Biochemist: The target is a DUF1579 domain-containing protein from Amycolatopsis: MDTRLIGYWSDQEVHPGSPEYTELGFRADGSGWMYWASWSTEFVVHRFGWHLPAPGMLIGRLHLTVGGEWSMDGGDVTHLAEYREEVDTVVELGWAIGPGPELTLDRPLDDALGGRRFRPVEEGGTDPTPAGA

The starting antibody Fv, with heavy (HC) and light (LC) chains each numbered sequentially, is: VH: QVQLLQSGAELVRPGSSVKISCKASGYTNKYSKNHWVKQRPGQGLEWIGQIRPATGRTHYNGNFRDKATLTADKSSSTAYMHLSSLTSEDSAVYFCARDNLGLGSFEYWGQGTLVTVSA VL: DIQMTQSPASLSVSVGETVTITCRASENIGNVLIWYQQKQGKSPQLLVYAADILEDGVPSRFSGSGSGTQYSLKINSLQSEDFGSYYCQHQSRSSSTFGAGTKLEIK

Modelled complex:
Amino acid sequence: MDTRLIGYWSDQEVHPGSPEYTELGFRADGSGWMYWASWSTEFVVHRFGWHLPAPGMLIGRLHLTVGGEWSMDGGDVTHLAEYREEVDTVVELGWAIGPGPELTLDRPLDDALGGRRFRPVEEGGTDPTPAGA
Amino acid sequence: QVQLLQSGAELVRPGSSVKISCKASGYTNKYSKNHWVKQRPGQGLEWIGQIRPATGRTHYNGNFRDKATLTADKSSSTAYMHLSSLTSEDSAVYFCARDNLGLGSFEYWGQGTLVTVSA
Amino acid sequence: DIQMTQSPASLSVSVGETVTITCRASENIGNVLIWYQQKQGKSPQLLVYAADILEDGVPSRFSGSGSGTQYSLKINSLQSEDFGSYYCQHQSRSSSTFGAGTKLEIK
């Protein structure tokens, strides 16, 4: 299994000043998550299983979506879920890691939200879903 | 590309009610919200309220809380606004719009529905 | 609720001039500020979002700016197709507020 994808990724440094923010987590056990949030205080989290069936190909199987609104009080961010939906959606993506390093997806994991170019981050992924998702 | 098609003009009497529809066609962002906006002749835009079709959750401008009721039918991709107890002050063009979820902007607008309340 | 104060209410100008329309929020709105153009008898059309990002297809003579409570839309070298009404808007999670509008008329 190509281990270069394993880790935590964010598009914040790729698009400084963007009104949208996307994080990806790929775990060694084949689980992962995507977190998207915006200045309009919306957020969406996807939980997925993933595997690499061929070089440069990524299969994601989404099994949980949580979304709603976030707020900030005294520097603390709170997520208020509006919906939680168990799903079974398969997404097939091309991926590559180039100089930087920079992860590029040939399409967003969720076309409705965007997020295609990412830089690695060491820690601080946000996953507002309930434990066990 | 999304198109929003609103129901046709309404000519009604004071004290009656109307229900305006807004049907979305084309690809729609499943997370986004429908909005309704009032514009009286020669006047500006006034936000009425919003609904997220996926959940049915609504929020209203306080000035419209006793006037407007928003609903959505997810299976037909149609949002509705019911206006009650109509007066001459309710004569206006009513627009539906669909937001850009991440950016807050109203990216798609319907063509407007003229409501005329005449004694 | 957030109040949006837009000025001027109307403006009479000639083709080729530069126009600035302002919008003041009653509190810091964090650049969640949108501009629309509406031509008579038509639906509004998005010009600018996030205070300074142009919608695709909008001519580069339009620009948005501002932060905090003060925002502006600038039209450089006005063209005949730019006459109409302009609205600022702030969108929050539970509400939306438009400015009163600016009518831009040919002198």
């Amino acid at each position: 299994m190509d281990t270069r994808l394993i880790g935590y990724w964010s598009d914040q440094e790729v698009h400084p000043g963007s009104p949208e923010y996307t994080e990806l987590g790929f775990r060694a056990d084949g689980s992962g998550w995507m977190y998207w949030a915006s200045w309009s205080t919306e957020f969406v989290v996807h939980r997925f299983g993933w595997h690499l069936p061929a070089p440069g190909m990524l299969i994601g199987r989404l099994h949980l979506t949580v979304g709603g609104e976030w707020s900030m009080d005294g520097g603390d961010v709170t997520h208020l879920a509006e919906y939680r939906e168990e799903v079974d959606t398969v997404v097939e993506l091309g991926w590559a890691i180039g100089p930087g390093p920079e992860l590029t997806l040939d399409r967003p994991l969720d076309d409705a939200l965007g997020g295609r170019r990412f830089r690695p981050v060491e820690e601080g992924g946000t996953d507002p879903t309930p434990a066990g998702a | 590309q999304v198109q929003l098609l609103q129901s046709g003009a309404e000519l009604v009497r004071p004290g009656s009610s109307v229900k305006i529809s807004c049907k979305a066609s084309g690809y729609t962002n499943k997370y986004s919200k429908n909005h309704w906006v009032k514009q009286r002749p020669g006047q500006g835009l006034e936000w009425i309220g919003q609904i997220r079709p996926a959940t049915g959750r609504t929020h209203y401008n306080g000035n419209f809380r006793d006037k407007a009721t928003l609903t959505a039918d997810k299976s037909s991709s149609t949002a509705y606004m019911h206006l009650s107890s109509l007066t001459s002050e309710d004569s206006a063009v009513y627009f539906c719009a669909r937001d850009n979820l991440g950016l807050g902007s109203f990216e798609y607008w319907g063509q407007g529905t003229l409501v005329t309340v005449s004694a | 609720d957030i109040q949006m104060t837009q000025s001027p209410a109307s403006l009479s100008v000639s083709v080729g001039e530069t126009v600035t329309i302002t919008c003041r929020a009653s509190e810091n709105i964090g650049n969640v500020l949108i501009w629309y153009q509406q031509k008579q008898g038509k639906s509004p059309q998005l010009l600018v979002y996030a205070a300074d990002i142009l919608e695709d297809g909008v001519p580069s003579r339009f620009s948005g700016s501002g932060s905090g409570t003060q925002y502006s839309l600038k039209i450089n070298s006005l063209q005949s197709e730019d006459f109409g009404s302009y609205y600022c808007q702030h969108q929050s999670r539970s509400s939306s507020t438009f400015g009163a509008g600016t009518k831009l008329e040919i002198k």

Structural biologist: All structures and binding effects here are computed predictions, not experimental findings.

Biochemist: What does LC Arg93→Gln do?

Structural biologist: It is predicted to be helpful. In CDR-L3, arginine forms a salt bridge with target Glu69. Glutamine gives that up but hydrogen-bonds to target Ser40, Thr41 and Glu82, and lies against Glu42, Gly68 and Glu69. The shorter side chain may let the loop settle closer. This becomes the best design so far.

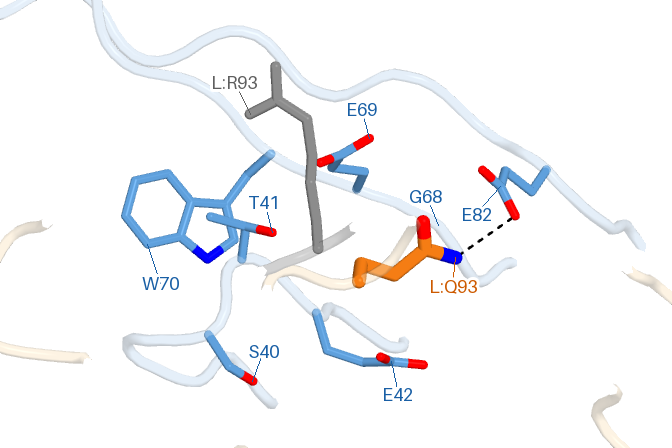
LC Arg93→Gln near target Ser40, Thr41 and Glu69, with the old side chain gray, the new one orange and target residues blue. Throughout, dashed lines are the polar contacts of just the one model drawn; the description keeps to bonds found in a majority of the models.

Biochemist: And HC Thr55→Ser + HC Gly104→Ser?

Structural biologist: That mutant scores far below the best design so far. Position 55 in CDR-H2 still touches target Tyr83, and Ser104 in CDR-H3 hydrogen-bonds to target Ser40, which glycine only grazes. However, HC Leu101 loses target Glu42, and HC Asp99 sits near that like charge. Neither replacement can be blamed alone.

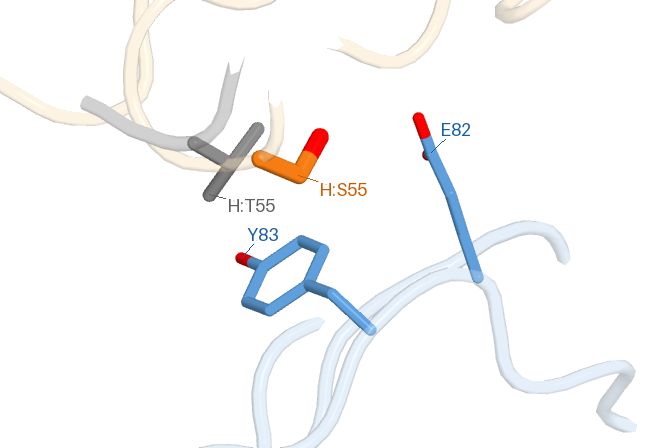
HC Thr55→Ser beside target Glu82 and Tyr83.

Biochemist: What about LC Gln91→Tyr?

Structural biologist: It is predicted to be harmful. The ring rests on target Ser40, which this CDR-L3 glutamine hardly reaches, but LC Val32 loses Ser40 and HC Leu101 loses target Glu42. In this setting, the added bulk may displace its neighbours.

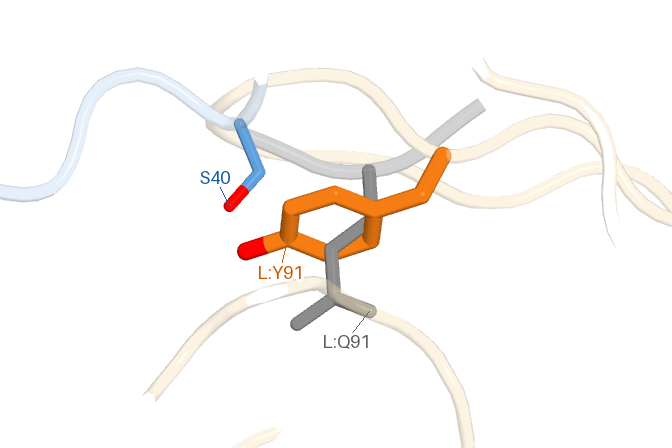
LC Gln91→Tyr beside target Ser40.

Biochemist: How does HC Leu101→Pro fare?

Structural biologist: It scores below the best design so far. Leucine in CDR-H3 spans target Trp36 and Glu42, while proline keeps only Trp36. CDR-L3 also loses contacts with target Gly68 and Glu69. Shorter reach and a constrained backbone could both matter.

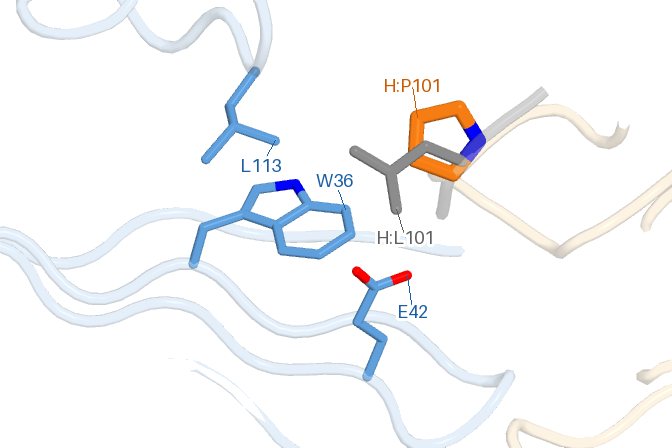
HC Leu101→Pro near target Trp36 and Glu42.

Biochemist: And HC Gly104→Ser alone?

Structural biologist: The replacement is predicted to be harmful. Serine again bonds to target Ser40, but HC Leu103 leaves target Pro19 and HC Arg57 loses its bond to the target Glu82 backbone. Glycine may permit a loop shape worth more than one hydrogen bond.

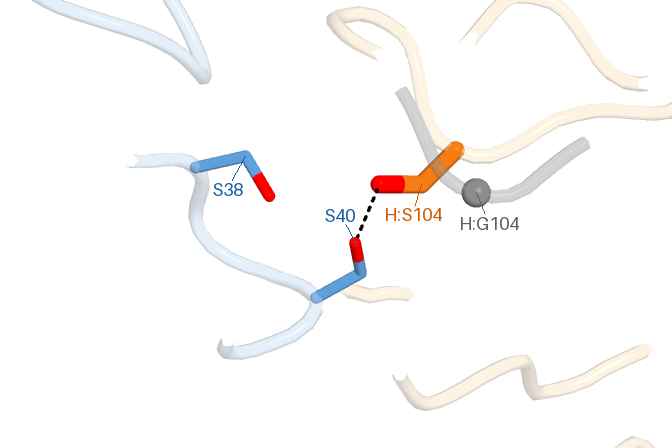
HC Gly104→Ser near target Ser38 and Ser40.

Biochemist: What happens with HC Ala54→Leu + HC Thr55→Ser + HC Gly102→Arg?

Structural biologist: This mutant scores above the best design so far, and all three replacements carry forward. Leu54 reaches target Tyr83, where alanine has no steady contact, and Ser55 stays against that ring. Gly102 offers only a backbone bond to target Ser38, whereas arginine lies along target Trp36, pairs with Glu20 and bonds backbone to backbone with Ser40. Its long, positive side chain suits an aromatic-acidic patch, though the credit cannot be divided.

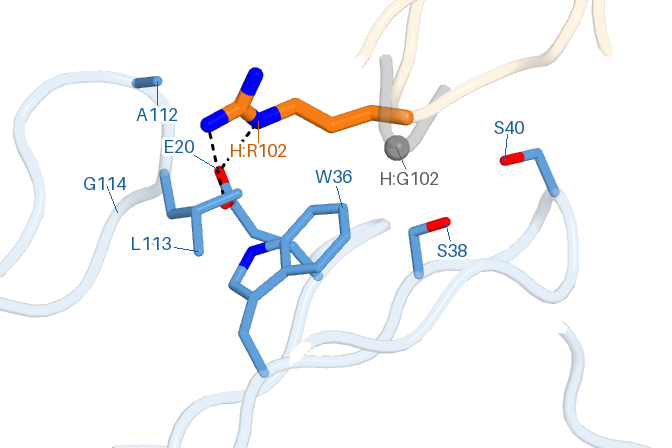
HC Gly102→Arg near target Glu20, Trp36 and Ser40.

Biochemist: What does LC Val32→Phe change?

Structural biologist: It is predicted to be harmless, with no gain either. Valine in CDR-L1 now lacks a steady contact, and phenylalanine reaches target Trp39 and Thr41. The contacts don't explain why that brings nothing, and valine stays.

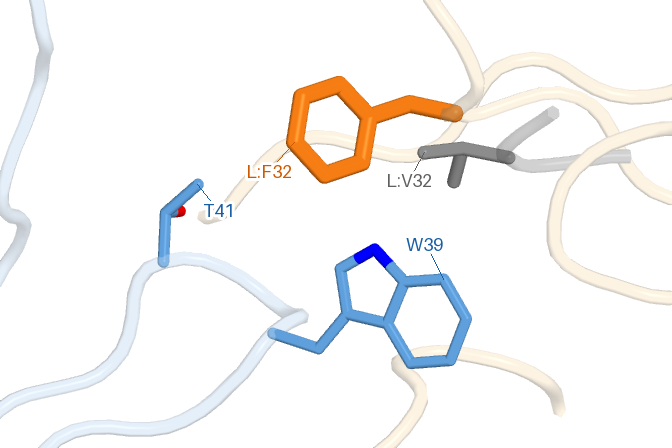
LC Val32→Phe beside target Trp39 and Thr41.

Biochemist: And HC Leu101→Ile?

Structural biologist: That is predicted to be very harmful. Isoleucine still touches target Trp36 and Glu42, but leucine's backbone bonds to target Ser38 and Ser40 vanish, as does the one from HC Arg102 to Ser40. Branching next to the backbone may distort the loop.

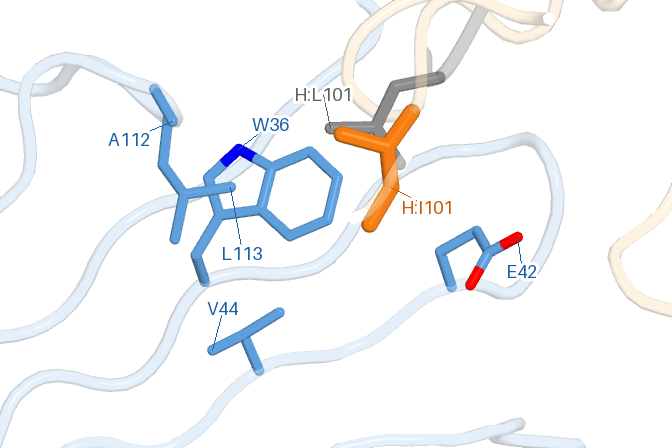
HC Leu101→Ile near target Trp36 and Glu42.

Biochemist: What about HC Leu101→Lys?

Structural biologist: It scores far below the best design so far. The complex cannot be placed reliably, so there are no new contacts to interpret. Possibly a charged tip is unwelcome where leucine nestles against target Trp36, even with Glu42 nearby.

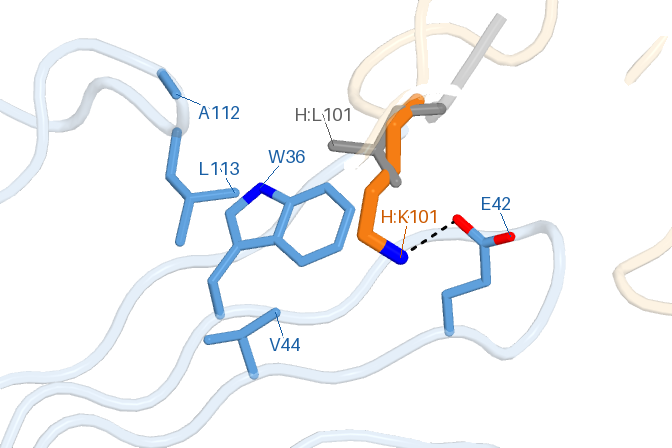
HC Leu101→Lys with target Trp36, Glu42 and Leu113.

Biochemist: How about LC Gln91→Tyr + LC Gln93→Ala?

Structural biologist: The pair is predicted to be helpful and joins the best design so far. Tyr91 gains contact with target Ser40. Gln93 by now touches only target Glu69, while alanine fits against Thr41, Glu42 and Glu69 and makes backbone bonds to Ser40 and Thr41. HC Lys30 and Arg57 gain salt bridges to target Glu85 and Glu82, respectively, although CDR-H3 loses backbone bonds. Tyrosine alone scored lower earlier, so the small alanine may make room, but the heavy chain has changed too.

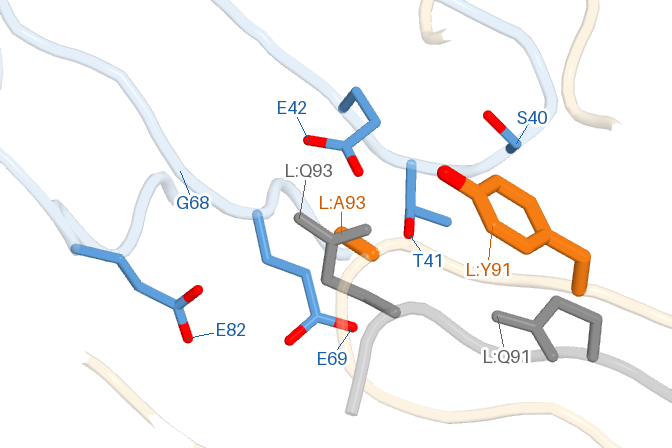
LC Gln91→Tyr + LC Gln93→Ala near target Ser40, Thr41 and Glu69.

Biochemist: And HC Gly104→Ser + LC Val32→Phe?

Structural biologist: This mutant scores below the best design so far. Serine adds its bond to target Ser40, and phenylalanine merely repeats valine's present contacts with target Trp39 and Ser40. HC Arg102 loses target Trp36, and HC Arg57 its salt bridge. The single replacements make serine the likelier cause.

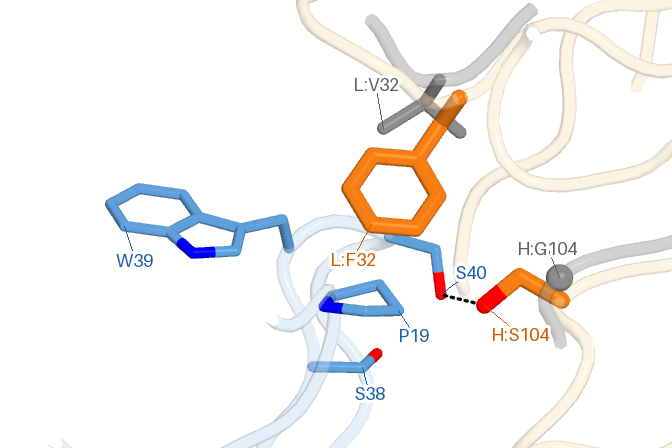
HC Gly104→Ser + LC Val32→Phe near target Trp39 and Ser40.

Biochemist: What of HC Leu101→Pro + HC Gly104→Ser?

Structural biologist: Together they are predicted to be harmless, scoring about level, and are not kept. Proline holds target Trp36 but drops Glu42, while serine bonds to both the backbone and side chain of target Ser40. Each was unfavourable alone in an earlier design, so they may accommodate one another, though the contacts don't establish that.

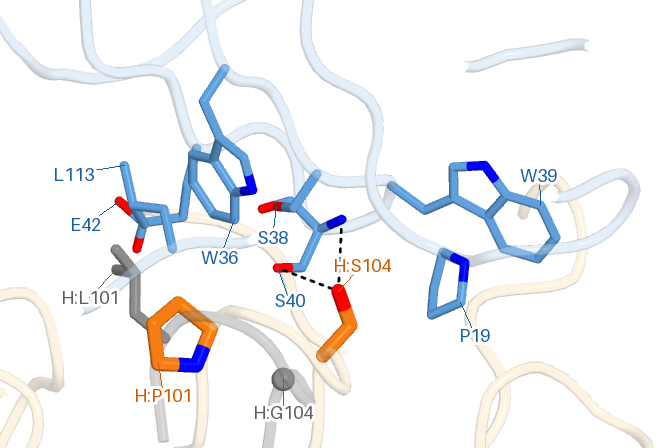
HC Leu101→Pro + HC Gly104→Ser near target Trp36, Ser40 and Glu42.

Biochemist: And HC Leu54→Ile + LC Tyr91→Gln?

Structural biologist: The score is about unchanged, so the best design so far stands. Isoleucine keeps target Tyr83 and adds Glu85, glutamine withdraws almost entirely from target Ser40, and HC Arg57 loses its salt bridge. Tyr91 seems dispensable, unless the two replacements offset each other.

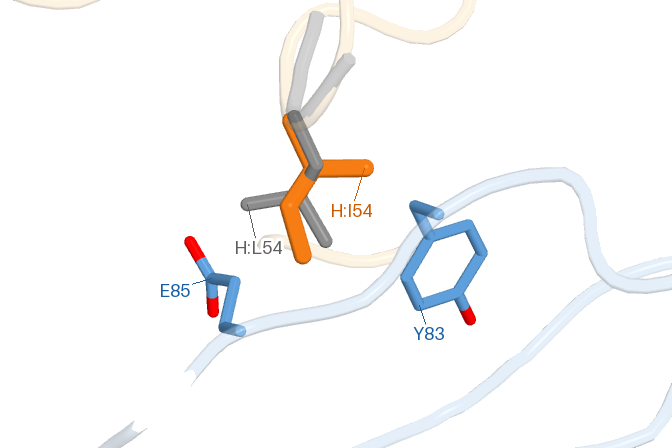
HC Leu54→Ile beside target Tyr83 and Glu85.

Biochemist: What does HC Arg52→Lys + HC His59→Lys do?

Structural biologist: This CDR-H2 pair is predicted to be strongly harmful. Lys52 retains the salt bridges to target Glu42 and Glu82 but loses arginine's contact with Tyr83. Lys59 trades histidine's bond to target Glu82 for a bridge to Glu69. HC Lys30 and framework Lys74 both lose target Glu85. Shape appears to matter beyond charge, though either replacement could be responsible.

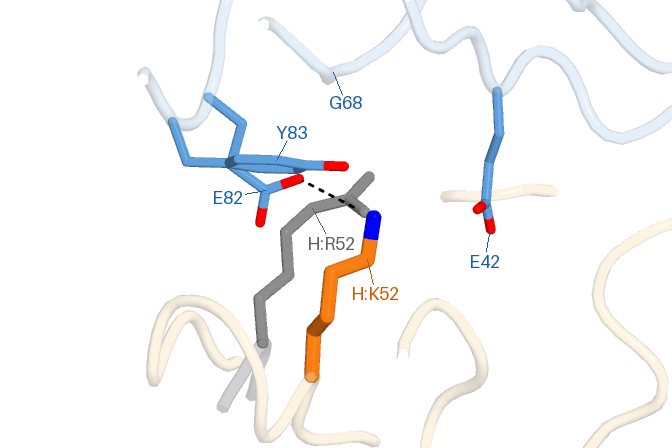
HC Arg52→Lys near target Glu42, Glu82 and Tyr83.

Biochemist: And HC Leu101→Pro + HC Gly104→Ser + LC Val32→Phe?

Structural biologist: It scores below the best design so far. Proline drops target Glu42, serine bonds to target Ser40, and phenylalanine covers the same residues as valine. HC Arg57 and Lys74 lose salt bridges, and HC Arg102 leaves target Trp36. The heavy-chain pair alone scored level, so phenylalanine seems costly in this combination.

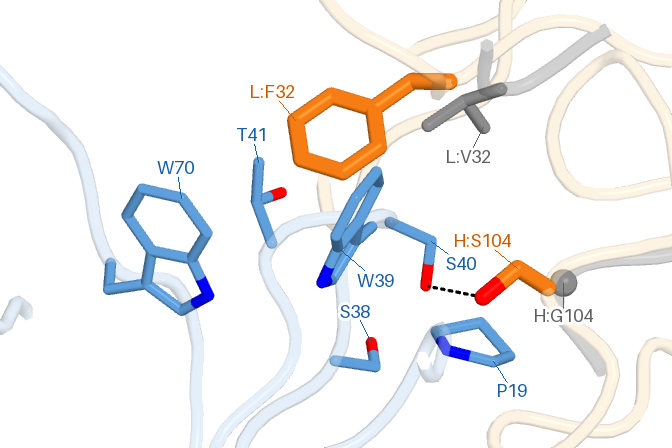
LC Val32→Phe + HC Gly104→Ser near target Trp39, Ser40 and Thr41.

Biochemist: How does HC Arg102→Tyr + LC Ser92→His fare?

Structural biologist: It is predicted to be harmful. Tyrosine still touches target Glu20 and Trp36, but lacks arginine's salt bridge to Glu20 and its bond to the Leu113 backbone. Histidine in CDR-L3 hydrogen-bonds to target Glu69, which serine only skims. Losing the charge is a plausible cause, but is not isolated.

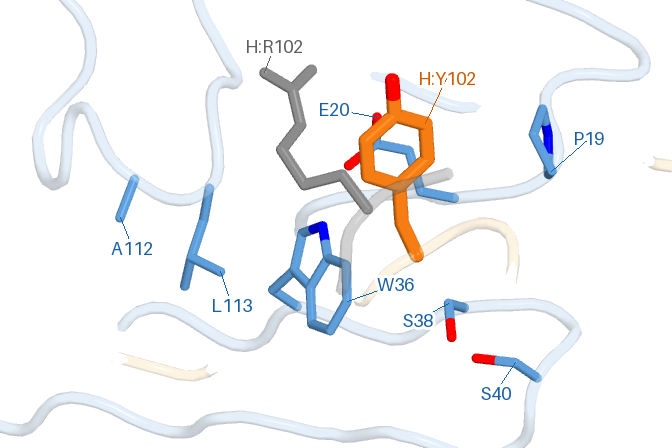
HC Arg102→Tyr near target Glu20, Trp36 and Leu113.

Biochemist: Which design is best overall?

Structural biologist: The one carrying HC Ala54→Leu + HC Thr55→Ser + HC Gly102→Arg + LC Gln91→Tyr + LC Arg93→Ala. It scores far above the start, with a confidently predicted interface: VH: QVQLLQSGAELVRPGSSVKISCKASGYTNKYSKNHWVKQRPGQGLEWIGQIRPLSGRTHYNGNFRDKATLTADKSSSTAYMHLSSLTSEDSAVYFCARDNLRLGSFEYWGQGTLVTVSA VL: DIQMTQSPASLSVSVGETVTITCRASENIGNVLIWYQQKQGKSPQLLVYAADILEDGVPSRFSGSGSGTQYSLKINSLQSEDFGSYYCQHYSASSSTFGAGTKLEIK

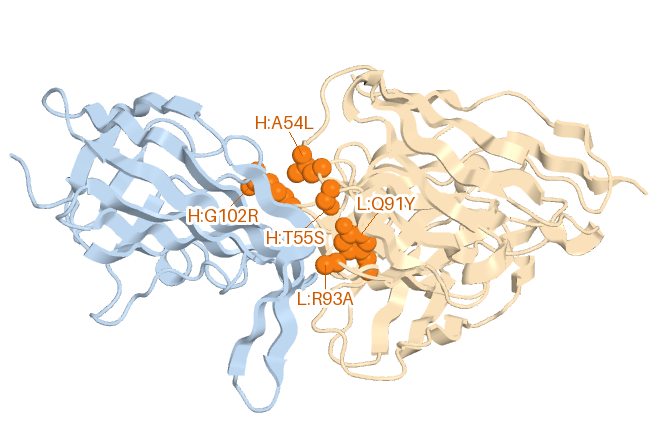
The final complex, with the target pale blue, the binder pale orange and side chains that differ from the start as orange spheres.

Biochemist: So what does this target want from a binder?

Structural biologist: The predictions favor well-placed positive charges facing its glutamates: HC Lys33 and Arg52 at Glu42, HC Arg52 and Arg57 at Glu82, HC Lys30 and Lys74 at Glu85, and HC Arg102 at Glu20. They also favor nonpolar contact, with HC Leu101 on target Trp36 and HC Leu54 on target Tyr83. HC Tyr31, never varied, lies against target Val44, Tyr83 and Leu113 and hydrogen-bonds to His46 and Asp110. A small residue at LC 93 appears to let the backbone meet target Ser40 and Thr41, and glycine is the safer choice at HC 104.

They argue against isoleucine or lysine at HC 101, paired lysines at HC 52 and 59, and relying on extra bulk at LC 32. An added contact often fails to help when neighbouring ones are lost.